Antibody variants against a carrier domain-containing protein

The target is a carrier domain-containing protein from Pseudomonadota: MTDAELSDLVARSLYAVAPDVEGEPIDPNKSFRAQFEIDSMDFLNFVIGLHKATGVEILEQDYPDLQTLSGAVAFLRQRLP

The starting antibody Fv, with heavy and light chains each numbered sequentially: VH: QVQLQESGPGLVKPSETLSLTCTVSGFSVANNWGHWVRQAPGKGLEWLGVIYGGGSTFYNTPFTSRLTISVDTSKNQFSLKLSSVTAADTAVYYCARLLGRRPAHWGQGTLVTVSS VL: EIVLTQSPDFQSVTPKEKVTITCRASQSVGIALHWYQQKPDQSPKLLIKHASTLDSGIPSRFSGSGSGTDFTLTINSLEAEDAATYYCQQGFIYPLTFGQGTKLEIK

Backbone model:
Amino acid sequence: MTDAELSDLVARSLYAVAPDVEGEPIDPNKSFRAQFEIDSMDFLNFVIGLHKATGVEILEQDYPDLQTLSGAVAFLRQRLP
Amino acid sequence: QVQLQESGPGLVKPSETLSLTCTVSGFSVANNWGHWVRQAPGKGLEWLGVIYGGGSTFYNTPFTSRLTISVDTSKNQFSLKLSSVTAADTAVYYCARLLGRRPAHWGQGTLVTVSS
Amino acid sequence: EIVLTQSPDFQSVTPKEKVTITCRASQSVGIALHWYQQKPDQSPKLLIKHASTLDSGIPSRFSGSGSGTDFTLTINSLEAEDAATYYCQQGFIYPLTFGQGTKLEIK
Repeated sequence: MTDAELSDLVARSLYAVAPDVEGEPIDPNKSFRAQFEIDSMDFLNFVIGLHKATGVEILEQDYPDLQTLSGAVAFLRQRLP
Repeated sequence: QVQLQESGPGLVKPSETLSLTCTVSGFSVANNWGHWVRQAPGKGLEWLGVIYGGGSTFYNTPFTSRLTISVDTSKNQFSLKLSSVTAADTAVYYCARLLGRRPAHWGQGTLVTVSS
Repeated sequence: EIVLTQSPDFQSVTPKEKVTITCRASQSVGIALHWYQQKPDQSPKLLIKHASTLDSGIPSRFSGSGSGTDFTLTINSLEAEDAATYYCQQGFIYPLTFGQGTKLEIK
């Protein structure tokens, strides 16, 4: 998948758990929590959604990489064909 | 009720710094994103950058070395400084709120001419 | 950076005709695509937000459609006051970008 396709996938996964965020511009290098009002449960469900959409196993040690759009795209790119 | 008003010098000499202020009413800059957009005469719209009231910024790539956007929450203002200007920086400058789901509001715009 | 390409760049149109302007994004922006109208010597005016939602006070002859990469602004029965330049703008990811503009003139 291209970075553009992964950006779309990550954004859609975020909107599924935080629909109020859709329509707000995303700073790709800022944490989702710093930009948006999302809680720990929203973040966990976001991670679950990424796993369901991609099949990529995500461990708690990986969570810091998934705090930003650019980080999530890079994480998934390394683990998908 | 929401109003944004640009102010600053309309004439700036080449190599100097263009400085503009956006005075806001109807919402707090402390809790909102403030955007700067410009339009050269006869040309399209060009997004320059954004600031949130906590001071976090994002600058469009061509401007990262010359652009500074700042906020003064006590005056409910945000400001633009563009250094080392040339004739290519001659444009109408708009301040705006461009949040996607919130109502978009634009200032009236102010022409800044870069000329000797 | 997401490039927005509008089509056409310019169109001369007869009143009462249906006008269609397209905007193609270089990557998906979801529904975060907005349309502005700008008349000479005026600030841009928001017409359509989130691809298809009319902004308050905008006449119903304006409509928007699309998602992802392909978007359309439609004016169903053009009026003389609709002569203007129209811009699409993506609000998905920084840096925000505008299309190059579409100028509509009345024949």

Nothing here is measured at the bench; all structures and all effects on binding are a model's predictions.

1. Light F92, in CDR-L3, rests against target A11 and I26 and shares a backbone hydrogen bond with I26. Gain, loss or no change from light F92V? Prediction: a large loss. The variant cannot be placed on the target with confidence. Valine is still hydrophobic, but it probably falls short of the surface that the ring covers. The starting design remains the template, the best design so far, on which each new variant is built.

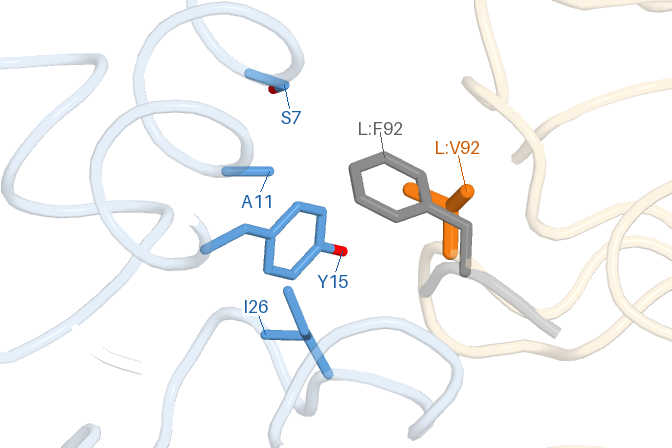
Light F92V, laid onto the template's pose, with the old side chain gray, the new one orange and target S7, A11, Y15 and I26 blue. Only one of the repeated predictions is pictured each time, with dashes for its possible hydrogen bonds; a bond that most other predictions lack is treated as absent in the text.

2. Heavy L99, in CDR-H3, only grazes target E24. Is the heavy L99P variant better, worse or the same as the template? Prediction: far better, and it becomes the template. The proline merely brushes target G23 and P25, while light Y94 gains packing against target I26. With so little direct contact, the likely explanation is shape: proline restricts the backbone and may hold the loop in a conformation that suits the target.

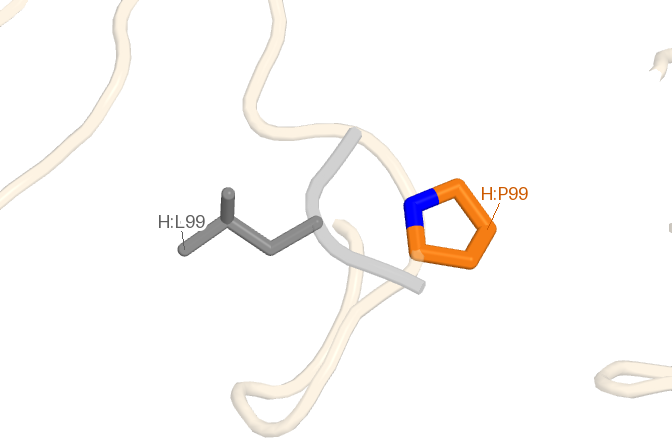
Heavy L99P, with the earlier binder laid onto the new pose and no target residue near enough to draw.

3. In this template, light F92 lies against target A11 and keeps its backbone hydrogen bond to I26. Is light F92Y likely to strengthen binding? Prediction: no, it probably weakens it greatly. No reliable pose emerges. Tyrosine adds only a hydroxyl, which suggests that the ring sits where there is little room to spare or no partner for a polar group.

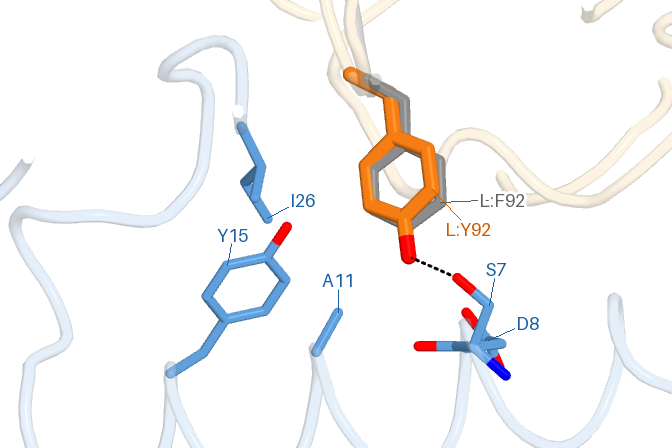
Light F92Y among target S7, D8, A11, Y15 and I26.

4. Heavy S56, in CDR-H2, hydrogen-bonds to target K30, and light I93, in CDR-L3, nestles against target P28 and L69. How is the favourability of binding affected by heavy S56N with light I93R? Prediction: it goes down sharply. The model finds no convincing complex. Putting a long, charged arginine on a nonpolar patch is a plausible cause, but the asparagine could also disturb the bond to K30, and the two effects cannot be separated.

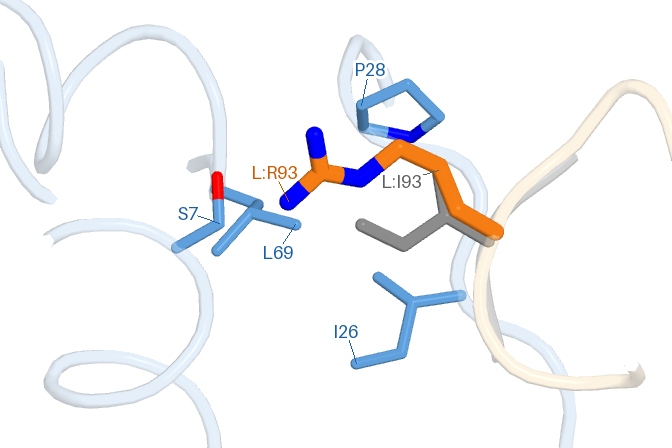
Light I93R, laid onto the template's pose, near target S7, I26, P28 and L69.

5. Light G91, in CDR-L3, makes only glancing contact with target E24 and P25. Does light G91W bring a gain, a loss or no change? Prediction: a large loss. This variant has no dependable pose. Glycine can fit tight spaces and adopt backbone angles that other residues resist, so tryptophan may crowd the interface or distort the loop. Faint contact need not mean free space.

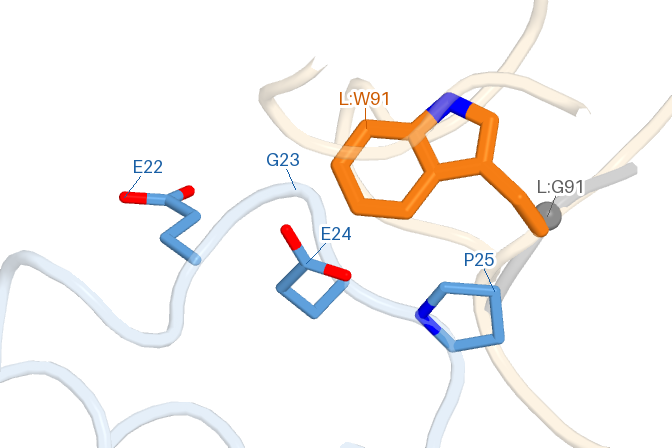
Light G91W, overlaid on the template's pose, beside target E22, G23, E24 and P25.

6. Light I31, in CDR-L1, just reaches target E22. Light Y94, in CDR-L3, lies along target P25, I26 and D27, with a backbone hydrogen bond to I26. Is a variant with light I31N and Y94I better, worse or the same? Prediction: far worse. Its position on the target is uncertain. Trading a broad ring for a branched side chain plausibly costs packing, although the polar replacement at light 31 may contribute.

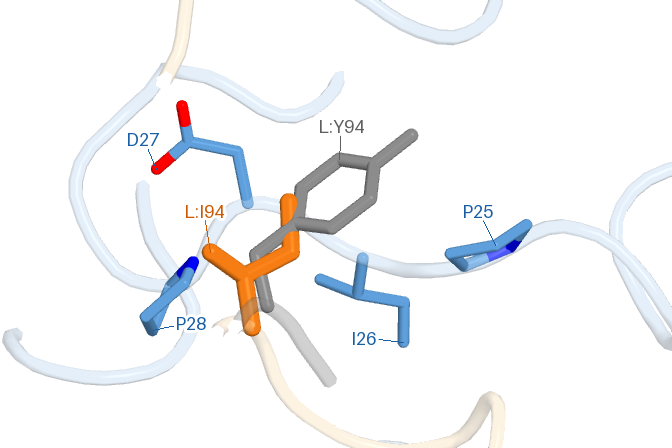
Light Y94I, laid onto the template's pose, with target P25, I26, D27 and P28.

7. Heavy P99 skims target G23 and P25. Is heavy P99Y likely to strengthen binding? Prediction: no, it probably weakens it a great deal. The tyrosine does pack against target P25, but light Y94 loses its packing with target I26. This fits the idea that proline helps through loop shape, and that a new local contact cannot make up for its removal.

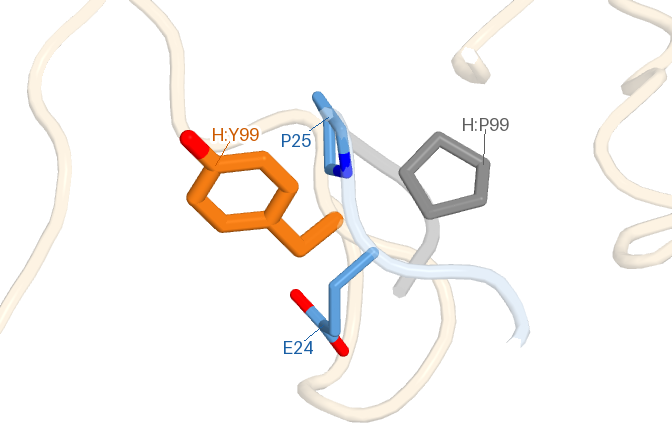
Heavy P99Y beside target E24 and P25.

8. Light G91 sits at the edge of target E24 and P25, while light Y94 covers target P25 through D27. What happens to the favourability of binding with light G91D and Y94D? Prediction: it falls steeply. No trustworthy pose is found. Two new carboxylates near target E24 and D27 may be repelled, and losing the glycine or the ring could also hurt.

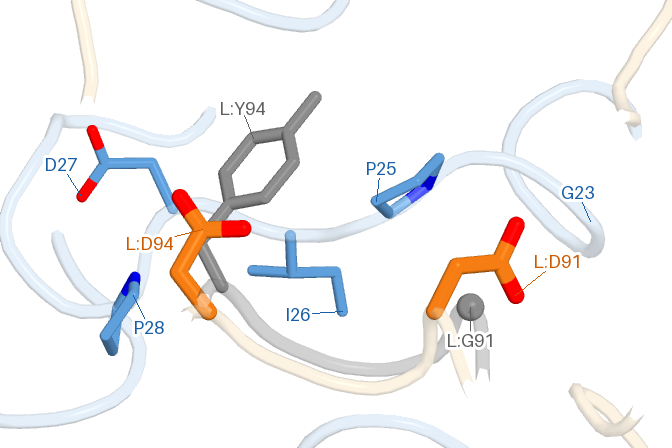
Light Y94D and G91D, overlaid on the template's pose, with target G23, P25, I26, D27 and P28.

9. Light Q27, in CDR-L1, leans on A4 in a target helix. Gain, loss or no change from light Q27Y? Prediction: a loss. Tyrosine still meets A4 but picks up no other partner, and light Y94 no longer packs against target I26. The bulkier residue may subtly shift how the light chain sits.

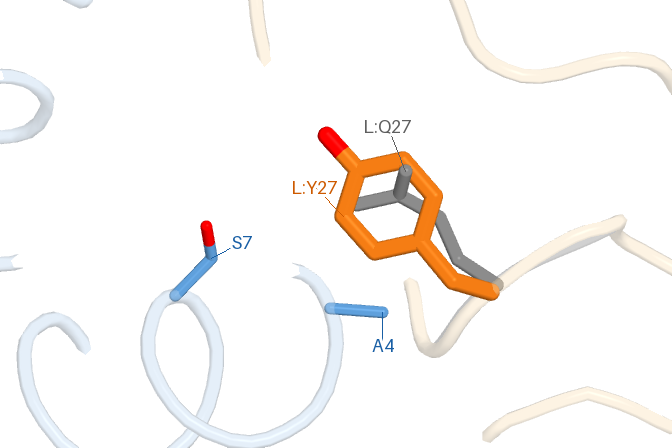
Light Q27Y next to target A4 and S7.

10. Light Y94 spans target P25, I26 and D27 and bonds to the I26 backbone. Is the light Y94F variant better, worse or the same as the template? Prediction: worse. Phenylalanine keeps the same packing and the same backbone hydrogen bond, so the contacts do not explain the result. The hydroxyl appears to matter, though no target partner for it is evident.

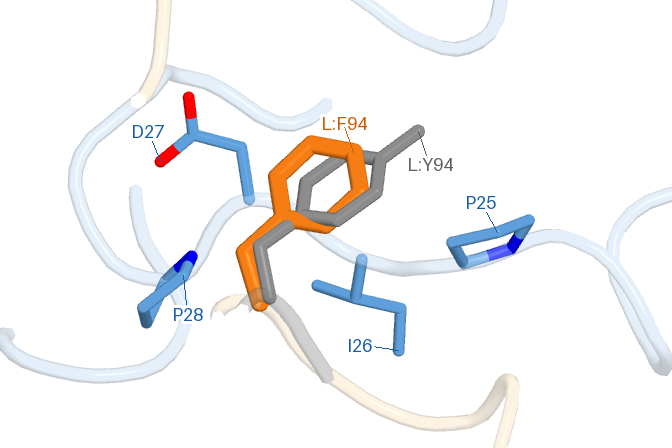
Light Y94F alongside target P25, I26, D27 and P28.

11. Light G91 grazes target E24 and P25, and its neighbour F92 contacts target A11 and the I26 backbone. Are light G91L and F92Y together likely to strengthen binding? Prediction: no, they probably weaken it severely. The complex cannot be modelled with confidence. F92Y alone already causes a large loss, so we learn only that leucine at light 91 does not rescue it.

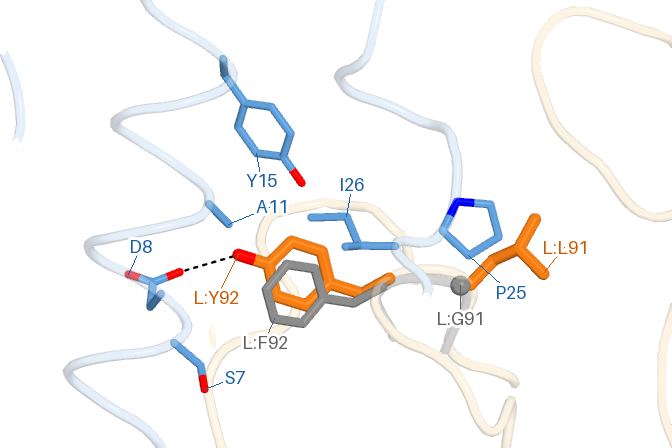
Light F92Y and G91L with target S7, D8, A11, Y15, P25 and I26.

12. Heavy T57, in CDR-H2, has only marginal contact with target D27. How does heavy T57R affect the favourability of binding? Prediction: it is essentially unaffected, and the template keeps its threonine. Arginine likewise only brushes D27 and forms no salt bridge. Opposite charges presumably need a suitable geometry before they can help.

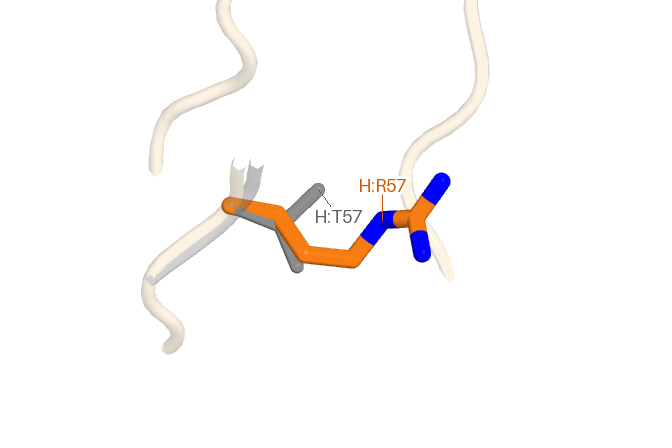
Heavy T57R, with no target residue close enough to draw.

13. In CDR-H3, heavy P99 lightly touches target G23 and P25, and heavy G100 does the same with target G23 and E24. Gain, loss or no change from heavy P99G with G100S? Prediction: a large loss. The variant settles into no clear pose. Both mutations alter which backbone angles are available, so a change in loop shape is a reasonable inference, though neither is tested alone.

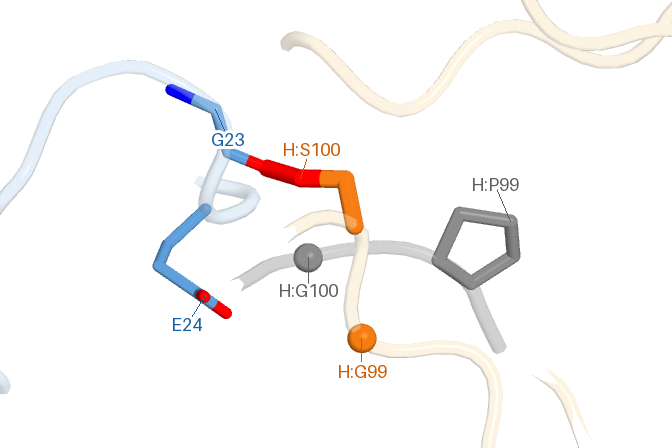
Heavy G100S and P99G near target G23 and E24.

14. Light F92 sets its ring against target A11 and its backbone against I26. Is the light F92E variant better, worse or the same? Prediction: far worse. No credible bound arrangement appears, and a carboxylate is probably costly to bury on this nonpolar surface. Taken with valine and tyrosine, it suggests that the site needs both the size and the nonpolar character of phenylalanine.

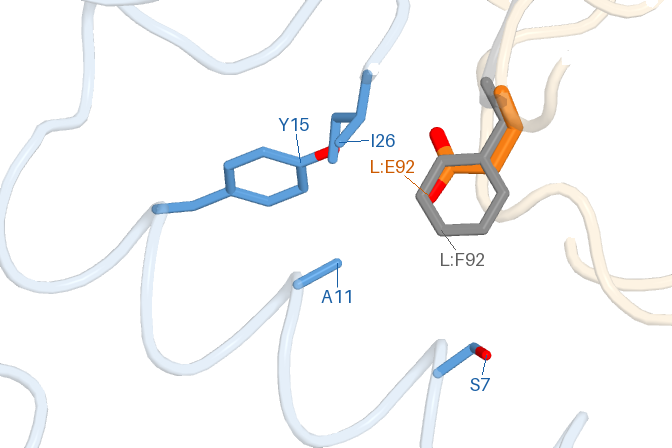
Light F92E, laid onto the template's pose, among target S7, A11, Y15 and I26.

15. Neither heavy R102, in CDR-H3, nor light G30, in CDR-L1, has a consistent target contact. Are heavy R102N and light G30L likely to strengthen binding? Prediction: yes, likely, and both enter the template. The leucine packs against D8, R12 and Y15 along a target helix, while the asparagine still has no regular partner on the target. Covering the tyrosine ring and the carbon portions of the charged side chains plausibly explains the gain, but an indirect benefit from R102N cannot be excluded.

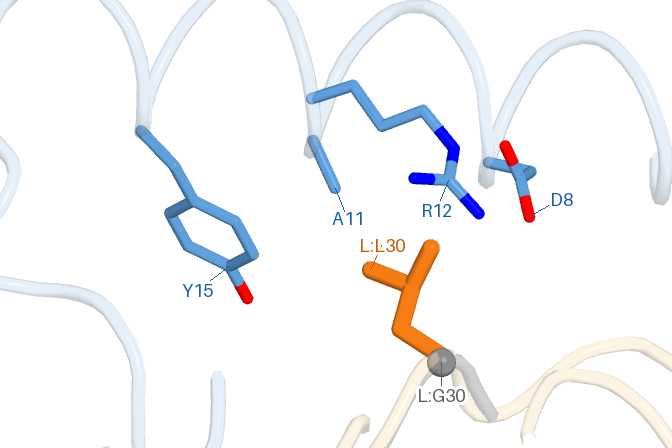
Light G30L with target D8, A11, R12 and Y15.

16. Light Q27 still rests on target A4, now with L30 in its own loop. How is the favourability of binding affected by light Q27Y in this setting? Prediction: it goes down. Tyrosine touches target D3 as well as A4, so the contacts offer no clear reason. Glutamine is preferred in both templates, perhaps because a flexible polar side chain suits this spot better than a rigid ring.

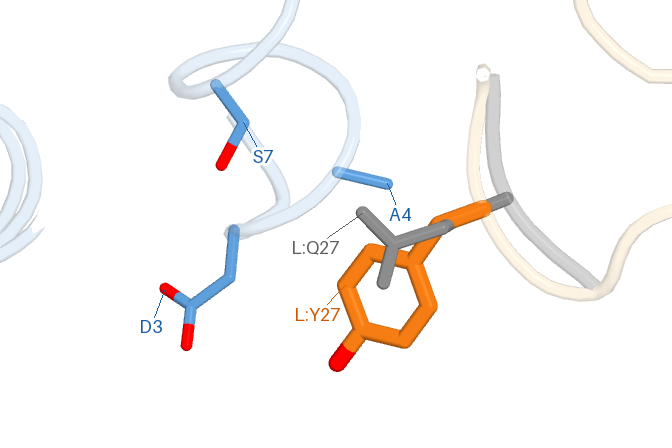
Light Q27Y beside target D3, A4 and S7.

17. Heavy S56 hydrogen-bonds to target K30, and light G91 skirts target E24 and P25. Do heavy S56E and light G91N give a gain, a loss or no change? Prediction: a large loss. The glutamate forms a salt bridge with K30, and the asparagine brushes target G23, E24 and P25. Elsewhere, heavy R101 loses its backbone hydrogen bond to target E24, light H50 its packing with target G23, and light Y94 its packing with target I26. A side chain at light 91 may displace this target loop, consistent with the other replacements there, although S56E may share the blame.

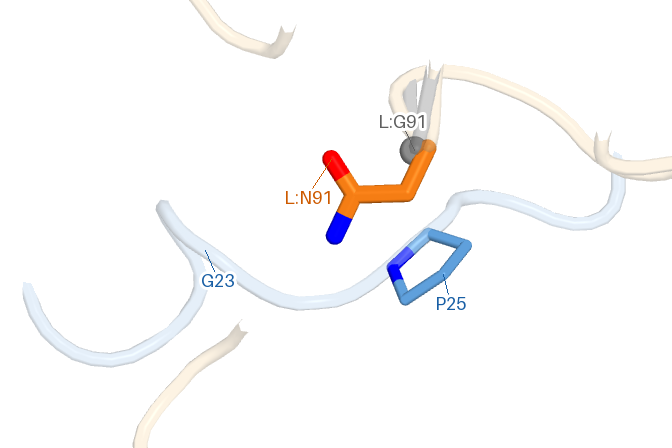
Light G91N near target G23 and P25.

18. Heavy W33, in CDR-H1, scarcely reaches target E24, and heavy Y52, in CDR-H2, has no lasting target contact. Is a variant with heavy W33K and Y52D better, worse or the same? Prediction: better, and it becomes the template. The lysine forms a salt bridge with E24, while the aspartate makes no stable contact with the target. The charge pair is the likeliest reason, but the mutations arrive together and neither can take sole credit.

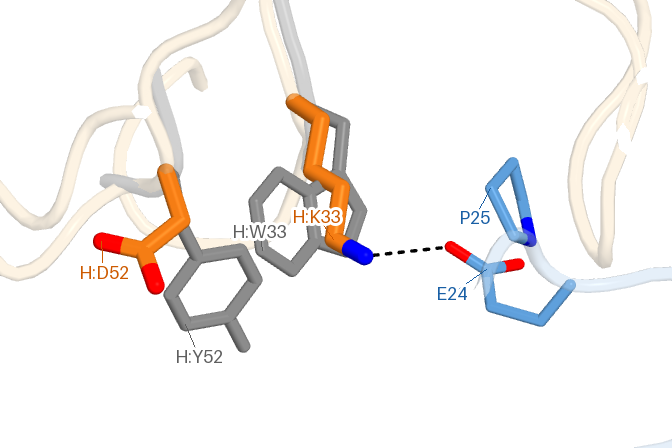
Heavy W33K and Y52D with target E24 and P25.

The best design overall carries heavy W33K, Y52D, L99P and R102N, together with light G30L. It is predicted to bind far better than the start, and its interface is modelled with confidence.

Its sequence is: VH: QVQLQESGPGLVKPSETLSLTCTVSGFSVANNKGHWVRQAPGKGLEWLGVIDGGGSTFYNTPFTSRLTISVDTSKNQFSLKLSSVTAADTAVYYCARLPGRNPAHWGQGTLVTVSS VL: EIVLTQSPDFQSVTPKEKVTITCRASQSVLIALHWYQQKPDQSPKLLIKHASTLDSGIPSRFSGSGSGTDFTLTINSLEAEDAATYYCQQGFIYPLTFGQGTKLEIK

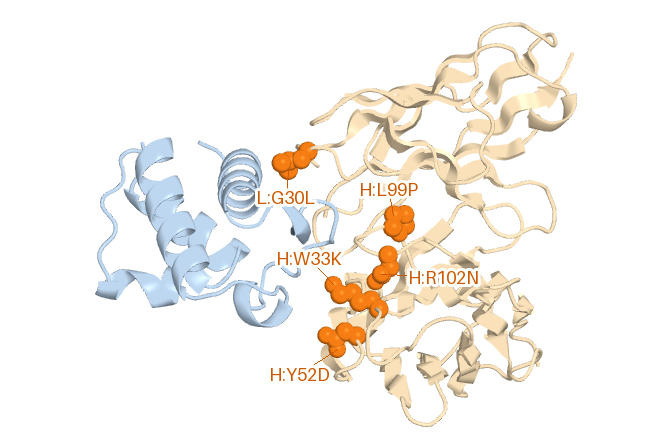
The whole final complex, with the target pale blue, the binder pale orange and the side chains that differ from the start as orange spheres.

What, then, does this target want from a binder? The predictions favour an interface built around CDR-L3, where light F92 and Y94 both make backbone hydrogen bonds with target I26. They prefer phenylalanine at light 92, against target A11, and tyrosine at light 94, along target P25 through D27. The rings are not interchangeable: adding a hydroxyl to the first and removing it from the second both hurt. They also favour glycine at light 91. Nonpolar light I93 covers target P28 and L69, and light L96 meets target P25, although neither is tested by a single mutation.

On the target helix, the favoured arrangement keeps light Q27 against A4 and light S28 hydrogen-bonded to D8, and adds leucine at light 30 across D8, R12 and Y15. In the heavy chain, the predictions strongly favour proline at 99, probably for loop shape. The best model also pairs heavy K33 with target E24, heavy S56 with target K30 and heavy F58 with target D27. Support for light L30 and heavy K33 comes only from paired mutations, so their respective companions, heavy N102 and D52, are best kept with them.

The predictions argue against bulk at light 91, a smaller, more polar or charged residue at light 92, a pair of acids at light 91 and 94, tyrosine at light 27, and replacing the proline at heavy 99. They favour added packing and charge pairs where the existing hold on the target loop from G23 to P28 is preserved.